# Helical contacts between a minibinder and FlgN

A single cysteine lies among the methionines, leucines and charged residues of a mostly helical site on FlgN, a flagellar protein from Sphingomonadaceae. An 88-residue minibinder faces this site with its second and third helices. All structures and binding effects described here come from computation, and none has been measured.

Target sequence: MTNQRRAERASRSARYLSEEKFQALTGQVQTSYEKLDELLAHMLRMHADMIDTARTAGLEPEKGQKLFRKLNTCVSDLVISREDLVGAHLEATRIRMRTNQAERADGCYSPRPLIEGHQNGIRLVG

Starting binder: DDDDVSSLLRAARRELDSLKSAASSEDSSSAKTILSRMENALKIKESLAEDVDDDDDSSEGRFLKRLLRRLLKDFAFVQAFFFKLLSS

Computed backbone of the complex, before any changes:
Amino acid sequence: MTNQRRAERASRSARYLSEEKFQALTGQVQTSYEKLDELLAHMLRMHADMIDTARTAGLEPEKGQKLFRKLNTCVSDLVISREDLVGAHLEATRIRMRTNQAERADGCYSPRPLIEGHQNGIRLVG
Amino acid sequence: DDDDVSSLLRAARRELDSLKSAASSEDSSSAKTILSRMENALKIKESLAEDVDDDDDSSEGRFLKRLLRRLLKDFAFVQAFFFKLLSS
Repeated sequence: MTNQRRAERASRSARYLSEEKFQALTGQVQTSYEKLDELLAHMLRMHADMIDTARTAGLEPEKGQKLFRKLNTCVSDLVISREDLVGAHLEATRIRMRTNQAERADGCYSPRPLIEGHQNGIRLVG
Repeated sequence: DDDDVSSLLRAARRELDSLKSAASSEDSSSAKTILSRMENALKIKESLAEDVDDDDDSSEGRFLKRLLRRLLKDFAFVQAFFFKLLSS
């Protein structure tokens, strides 16, 4: 068995696993967008109703300020998380583009395609 | 761990049931509207949690767990504040 044959088999396996993982990840990302946007809409409507209820109840200004800050934090956290999901989606797209490039070079497999100009400036931080 | 998604979801469901019970002794349409919206928001969070297995170590799975934990802690604050409004 030559090292070239082993490398070709490993490259095909890695490509196959990457495609399967890409399809699963893309599907989860799409579903997550839909649910996050729906949740944001419900949260905003609920927050408006809570502000109206607090106003009608005569909530003390200091307690009202704490409520408004926390409601804003809820929205901000969701929007920031949606931004992180967009970043994950873009990374999955980059992985698929690399996989498609490897498939087009089918006669001569490379186990590690080089990515020129790539910058490691974006990290997903949880 | 009390901070995991499953524990936070159970706590949120229990608190919502308690809020519904507390509000049923008041004839308030605004309270019923808020509780209905809380129910829908919790259902969406539960649906998001169903998409993530406890064994899911993918970056998306870890992201969703972290997101849900953060959102459920914020939700608990909103539930507690609404309980105070019902009591005032």

Each candidate is made from, and compared with, the reference, meaning the best design so far. All mutations are in the binder.

## The surface around target Arg45, Met46 and Met50

The candidate p.Arg37Glu/p.Val78Ile is predicted to bind better than the starting design. Binder Arg37 forms a salt bridge with target Asp49 but sits close to the like-charged Arg45. Glu37 instead pairs with Arg45 and hydrogen-bonds to target His42. Binder Ile78 keeps the valine's contacts with target Met50 and Leu71 and also reaches Met46 and Cys74. Charge complementarity and fuller packing may both contribute, and both mutations enter the reference.

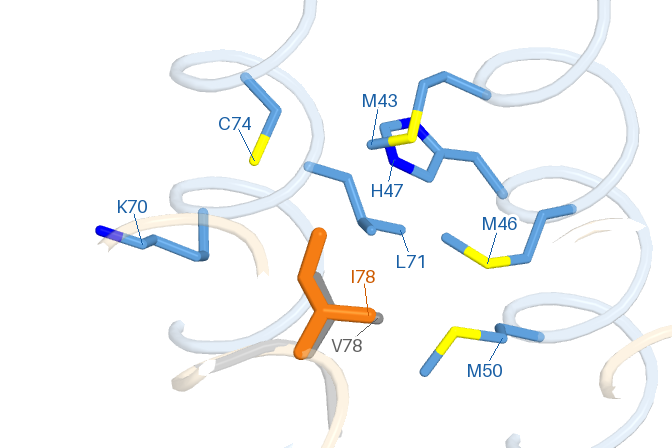
The p.Val78Ile site with target Met46, Met50, Leu71 and Cys74, showing the old side chain in gray, the new in orange and target residues in blue. Here and below, any dashes link polar atoms that lie close in one sampled model; some don't hold up in repeat predictions, and the text doesn't count them.

With p.Met38Gly, the design is expected to be a much weaker binder. Binder Met38 rests against target Met46, and the variant has no reliably modelled complex. Glycine removes that nonpolar side chain and may also loosen the helix.

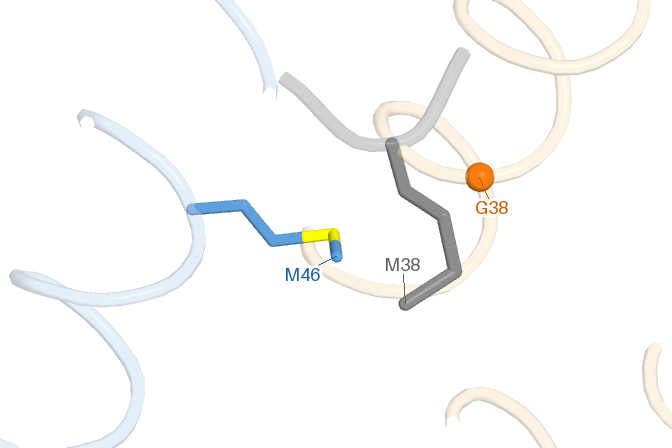
The p.Met38Gly site beside target Met46.

## Along the binder's second and third helices

The combination p.Ile34Ala/p.Ile44Leu/p.Asp55Asn/p.Lys84Glu is a better predicted binder. Binder Ala34 retains contact with target Asp49 but gives up Met50, while neighbouring Ser30 and the backbone of Ala31 gain hydrogen bonds to target Thr53. The smaller residue may let this stretch settle closer. Binder Leu44 meets target Lys35, Glu38 and Leu39, as isoleucine does, and loop residue Asn55 adds a hydrogen bond to target Gln28. Binder position 84 has no steady contact in either form, and the salt bridge from binder Asp74 to target Lys70 is lost. No mutation can be credited alone, and all four are carried forward.

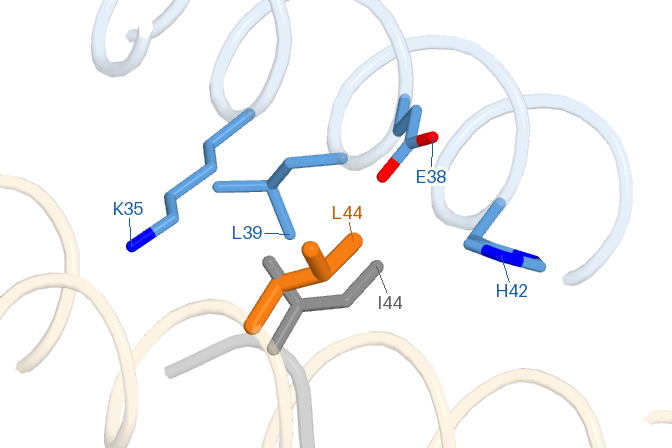
The p.Ile44Leu site with target Lys35, Glu38, Leu39 and His42.

For p.Ser47Arg/p.Leu71Met/p.Phe81Lys/p.Leu85Arg, predicted binding is far worse, and no dependable arrangement emerges. In the reference, binder Ser47 hydrogen-bonds to target Lys35, Leu71 meets target Leu78, Phe81 meets target Lys70, and Leu85 covers target Thr53, Ala54 and Leu59. The new positive charges could be repelled by the lysines or poorly accommodated on nonpolar surface.

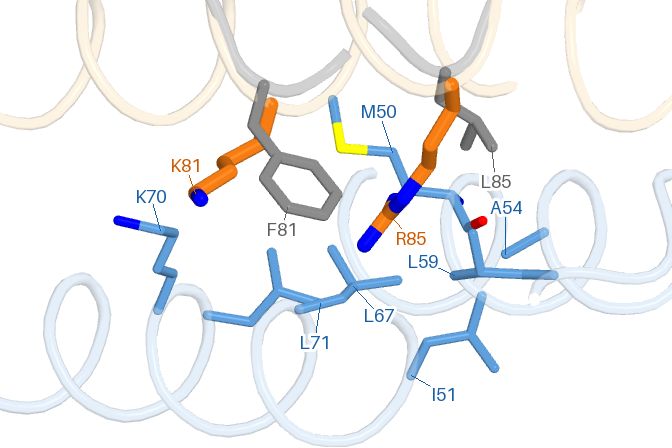
The p.Leu85Arg and p.Phe81Lys sites, laid onto the earlier design's pose, with target Ala54, Leu59, Leu67 and Lys70.

The single mutation p.Leu67Tyr gives a much poorer predicted binder. Binder Leu67 fits against target Leu36 and Ser81, whereas the tyrosine variant cannot be placed with confidence. A rigid ring ending in a hydroxyl is probably too bulky or too polar for this space.

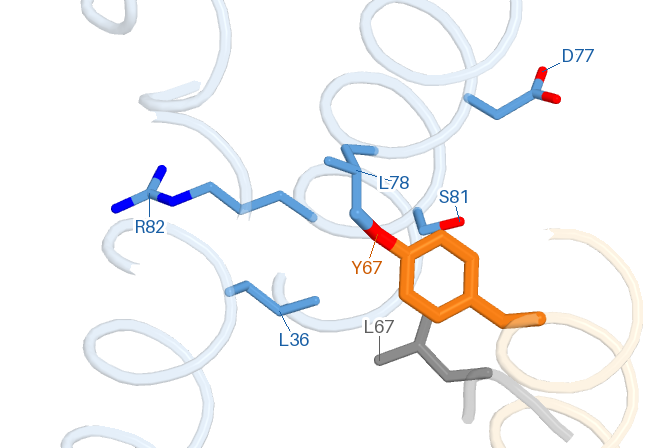
The p.Leu67Tyr site with target Leu36, Leu78 and Ser81.

The candidate p.Ser30Thr/p.Leu48Asp/p.Phe77Asp/p.Leu85Asn is predicted to bind far worse, and its placement is uncertain. Threonine keeps a hydroxyl where binder Ser30 bonds to target Thr53. The other mutations remove hydrophobic side chains lying against target Lys35, Lys70 and the Ala54 patch, respectively. Aspartate might seem suited to lysine, but it cannot cover the lysine's hydrocarbon stem as leucine or phenylalanine can, which may be part of the cost.

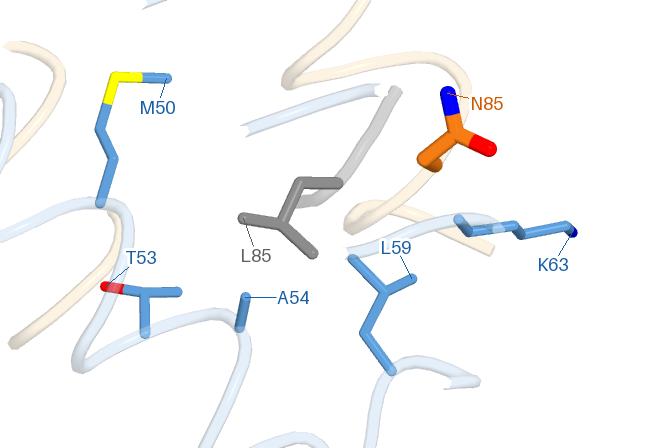
The p.Leu85Asn site with target Thr53, Ala54 and Leu59.

## The patch at target Leu25 and Val29

A design carrying p.Glu60Ile is expected to be a stronger binder. Of the target's residues, binder Glu60 contacts only Leu25, while Ile60 engages Leu25, Gln28, Val29 and Leu85. A branched hydrocarbon plausibly suits this largely nonpolar patch better than a carboxylate. Elsewhere, binder Asp74 recovers its salt bridge to target Lys70, and binder Arg70 loses one to target Asp84. This candidate becomes the reference.

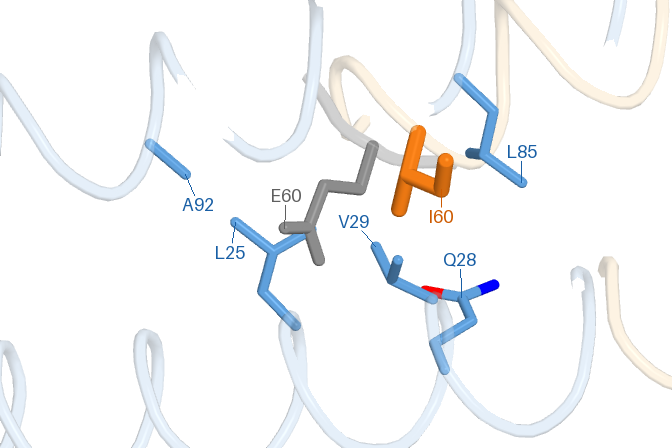
The p.Glu60Ile site with target Leu25, Gln28, Val29 and Leu85.

## Around target Lys35, Leu39 and Met43

Together, p.Ala34Gln/p.Ala41Val/p.Leu48Phe/p.Asp74Leu make a far poorer predicted binder, with no trustworthy model of the complex. Larger side chains replace those meeting target Asp49, Met43 and Lys35, and binder Leu74 cannot form the salt bridge to target Lys70. Crowding and lost charge pairing are both possible causes.

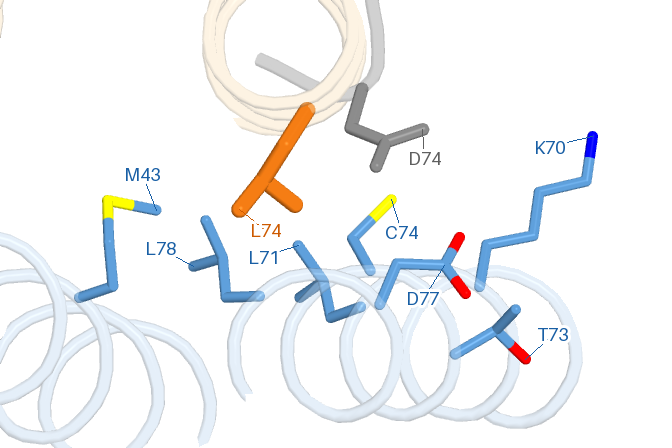
The p.Asp74Leu site with target Lys70, Cys74 and Asp77.

The pair p.Leu48Val/p.Leu86Met is expected to be a much weaker binder, and its binding mode is unresolved. Binder Leu48 lies along target Lys35, while Leu86 only grazes target Thr53. Valine has less reach than leucine and favors helices less, although the methionine could also be responsible.

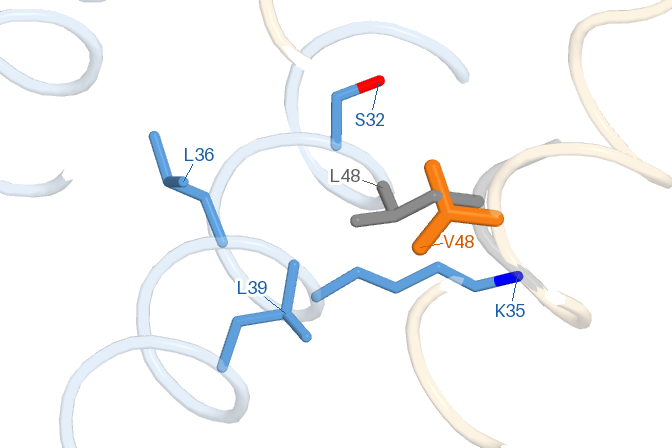
The p.Leu48Val site with target Ser32, Lys35, Leu36 and Leu39.

Next, p.Ala31His/p.Leu48Val is predicted to bind far worse, again without a credible placement. Binder Ala31 bonds to target Thr53 through its backbone, a close approach that histidine might obstruct. The valine shared with the previous candidate casts suspicion on shortening binder Leu48, but neither candidate isolates that change.

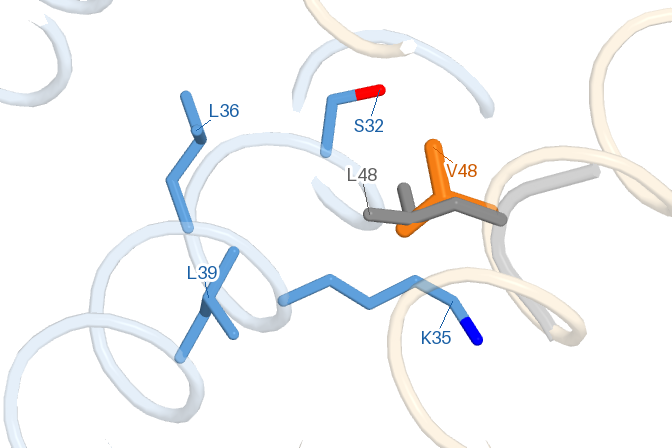
The p.Leu48Val site in this candidate, near target Lys35 and Leu39.

On its own, p.Ala41Ser yields a poorer predicted binder. Binder Ala41 nestles against target Met43. Ser41 loses that contact and merely brushes target Leu39 and His42, while binder Leu44 parts from target Lys35. A hydroxyl appears less suited than a plain methyl group to this nonpolar spot.

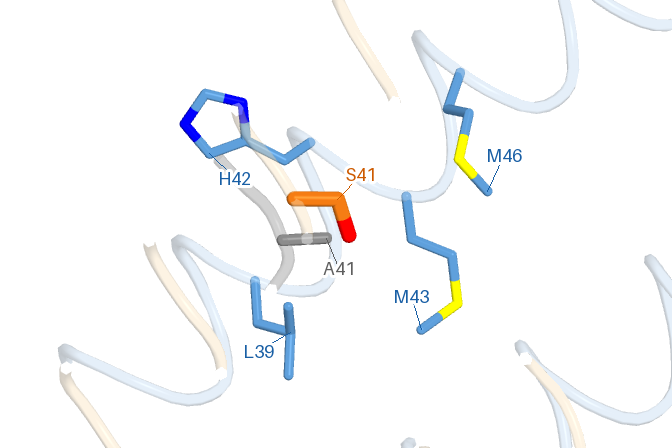
The p.Ala41Ser site with target Leu39, His42 and Met43.

With p.Leu48Tyr/p.Leu71Arg, the design is predicted to bind much worse and has no well-defined position on the target. Tyrosine adds bulk beside target Lys35, and arginine brings a charge to where binder Leu71 meets target Leu78. Disrupting that leucine pairing is a plausible cause, though the effects cannot be separated.

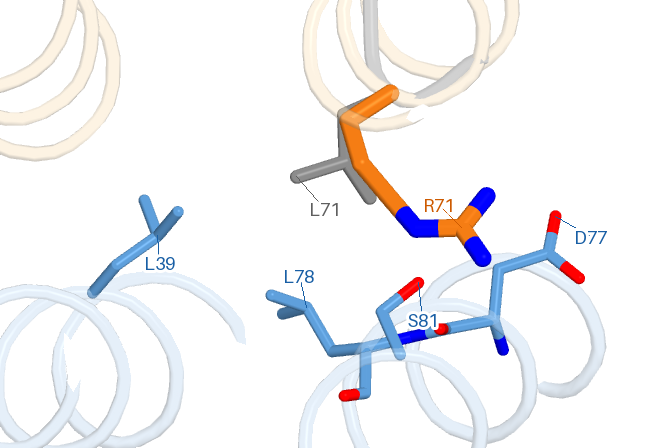
The p.Leu71Arg site, laid onto the earlier design's pose, with target Leu39, Asp77, Leu78 and Ser81.

## The interface centre and its edges

The candidate p.Glu37Leu/p.Met38Gln/p.Leu44Ile/p.Phe81Ser is expected to be a far weaker binder, and no convincing complex is obtained. Binder Leu37 cannot reproduce the polar bonds to target Arg45 and His42, and Gln38 presents an amide to target Met46. Binder Ser81 lacks the ring that lies against target Leu59, Lys63 and Leu67. Any of these losses could matter, whereas position 44 simply returns to its starting residue.

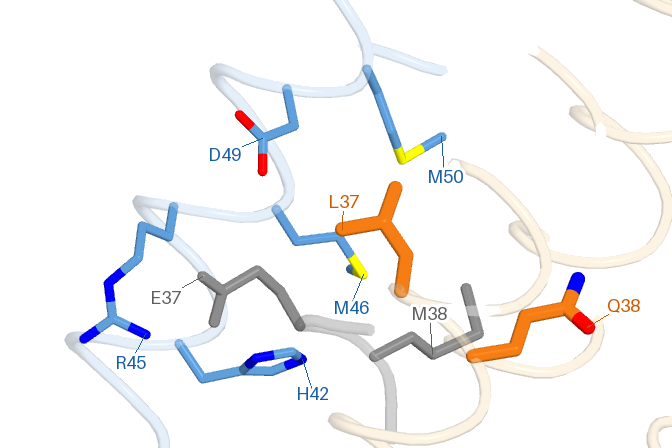
The p.Glu37Leu and p.Met38Gln sites with target His42, Arg45 and Met46.

Predicted binding is far worse for p.Leu86Asn. Leucine and asparagine both make only glancing contact with target Thr53, although binder Phe82 loses its own contact with that threonine. The contacts do not explain so large an effect. Leucine may instead support the binder's fold or the end of its third helix.

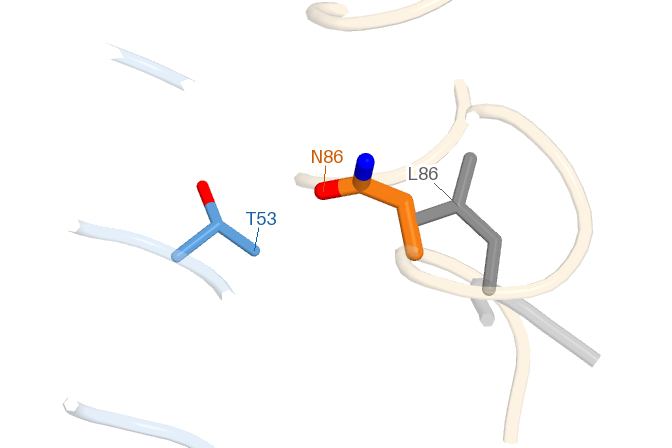
The p.Leu86Asn site beside target Thr53.

The set p.Ser30Val/p.Ile60Thr/p.Leu64Asn/p.Leu86His is a much poorer predicted binder whose orientation remains uncertain. Valine removes the hydroxyl of binder Ser30, which bonds to target Thr53, and Thr60 offers less hydrocarbon to the target's Leu25 patch. Binder Leu64 and Leu86 make only marginal target contacts, so replacing them might act through the fold.

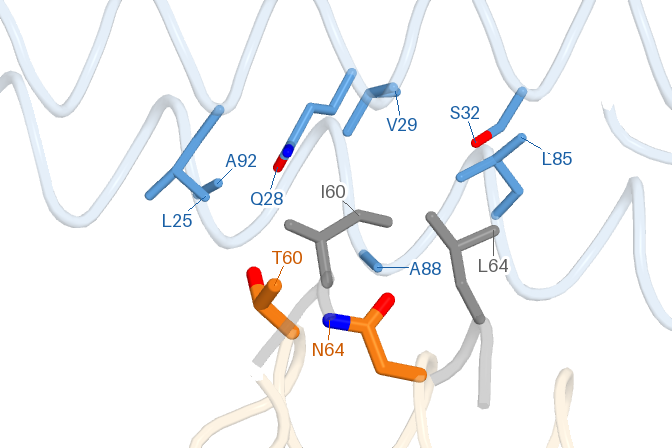
The p.Ile60Thr and p.Leu64Asn sites with target Leu25, Gln28, Val29 and Ser32.

The charge reversal p.Asp74Arg is predicted to bind about as well as the reference, which stays unchanged. Binder Asp74 pairs with target Lys70 but lies near the like-charged Asp77. Arg74 pairs with Asp77 instead, keeps contact with target Cys74 and adds Thr73. Elsewhere, binder Phe63 gains target Ile122 and binder Ile60 loses target Val29. With an opposite charge available on either side, one salt bridge seems to substitute for the other.

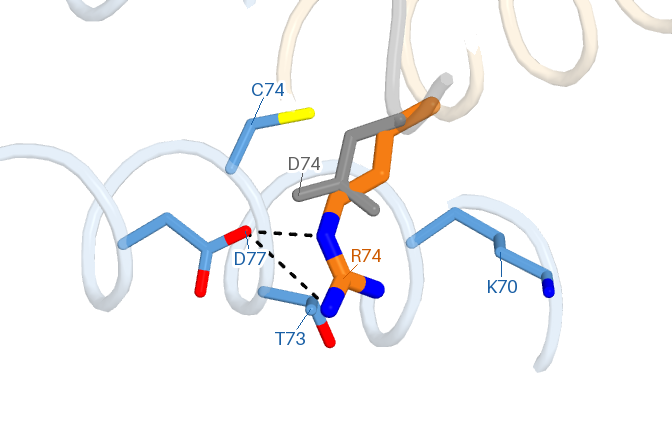
The p.Asp74Arg site with target Lys70, Thr73, Cys74 and Asp77.

The mutation p.Met38Ser is expected to produce a much weaker binder, for which no reliable complex is found. Like glycine, serine is too short to replace the methionine against target Met46. Both single mutations point to a need for a long nonpolar side chain, whether for the interface, the fold or both.

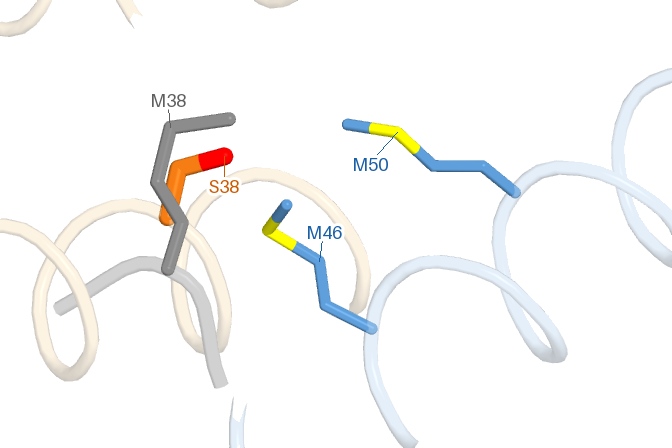
The p.Met38Ser site with target Met46 and Met50.

The candidate p.Ala41Phe/p.Lys45Ile/p.Leu48Tyr/p.Ile60Thr is predicted to bind far worse. Binder Phe41 adds target Leu39 and His42 to its Met43 contact, Ile45 keeps target Leu39, and Tyr48 reaches both Lys35 and Leu39. However, binder Thr60 retains only target Gln28, now with a hydrogen bond, and binder Leu44 loses target Lys35. The added aromatic contacts may strain the fit or fail to offset the uncovered nonpolar patch.

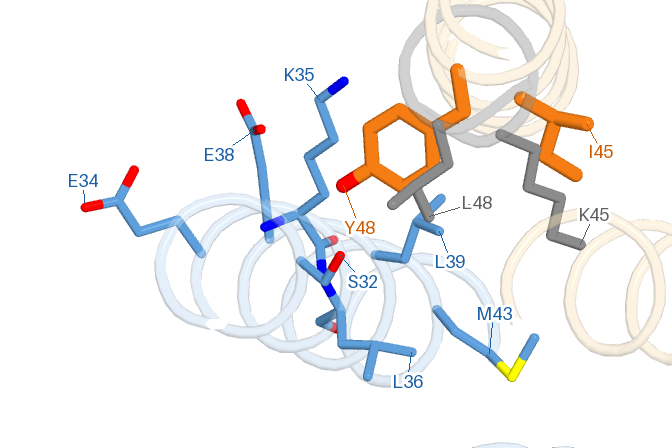
The p.Leu48Tyr and p.Lys45Ile sites with target Lys35, Leu36, Leu39 and Met43.

## The whole interface

The best design overall carries p.Ile34Ala/p.Arg37Glu/p.Ile44Leu/p.Asp55Asn/p.Glu60Ile/p.Val78Ile/p.Lys84Glu. It is predicted to bind far better than the starting design, and its interface is modelled with confidence.

Final binder: DDDDVSSLLRAARRELDSLKSAASSEDSSSAKTALSEMENALKLKESLAEDVDDNDDSSIGRFLKRLLRRLLKDFAFIQAFFFELLSS

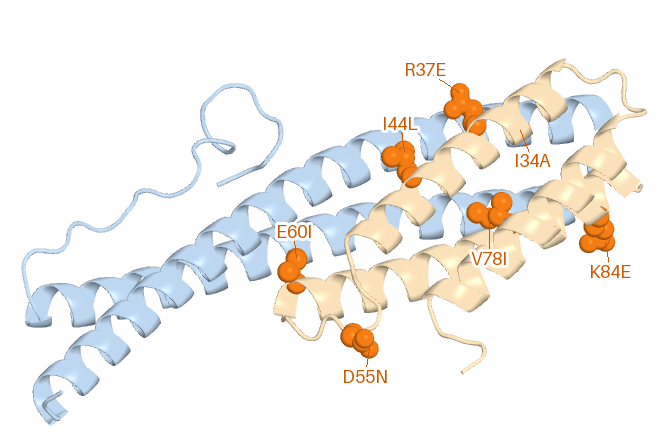
The final complex, with the target in pale blue, the binder in pale orange and side chains that differ from the start as orange spheres.

The predictions favor a hydrophobic face spread over two binder helices. Single mutations give the clearest support for methionine at position 38 against target Met46, alanine at 41 against target Met43, isoleucine at 60 on the target's Leu25 and Val29 patch, and leucine at 67 against target Leu36. Leucine is also preferred to asparagine at 86, despite its slight target contact.

Further nonpolar contacts rest on evidence from combined mutations. Binder Leu44 and Leu48 lie along target Lys35, Leu71 meets target Leu78, and Ile78 covers target Met50, Leu71 and Cys74. Binder Phe81 and Leu85 cover the surface around target Leu59 and Ala54.

Polar groups in the favored design match their neighbours. Binder Glu37 faces target Arg45 and His42, Ser47 and Asp51 engage target Lys35, and Ser30 and the Ala31 backbone bond to target Thr53. Binder position 74 accepts either aspartate or arginine.

The predictions argue against shortening binder Met38, enlarging Leu67 to tyrosine, and placing polar side chains at 41, 60 or 86. More tentatively, they disfavor replacing Leu48 or introducing charge at 71, 81 or 85.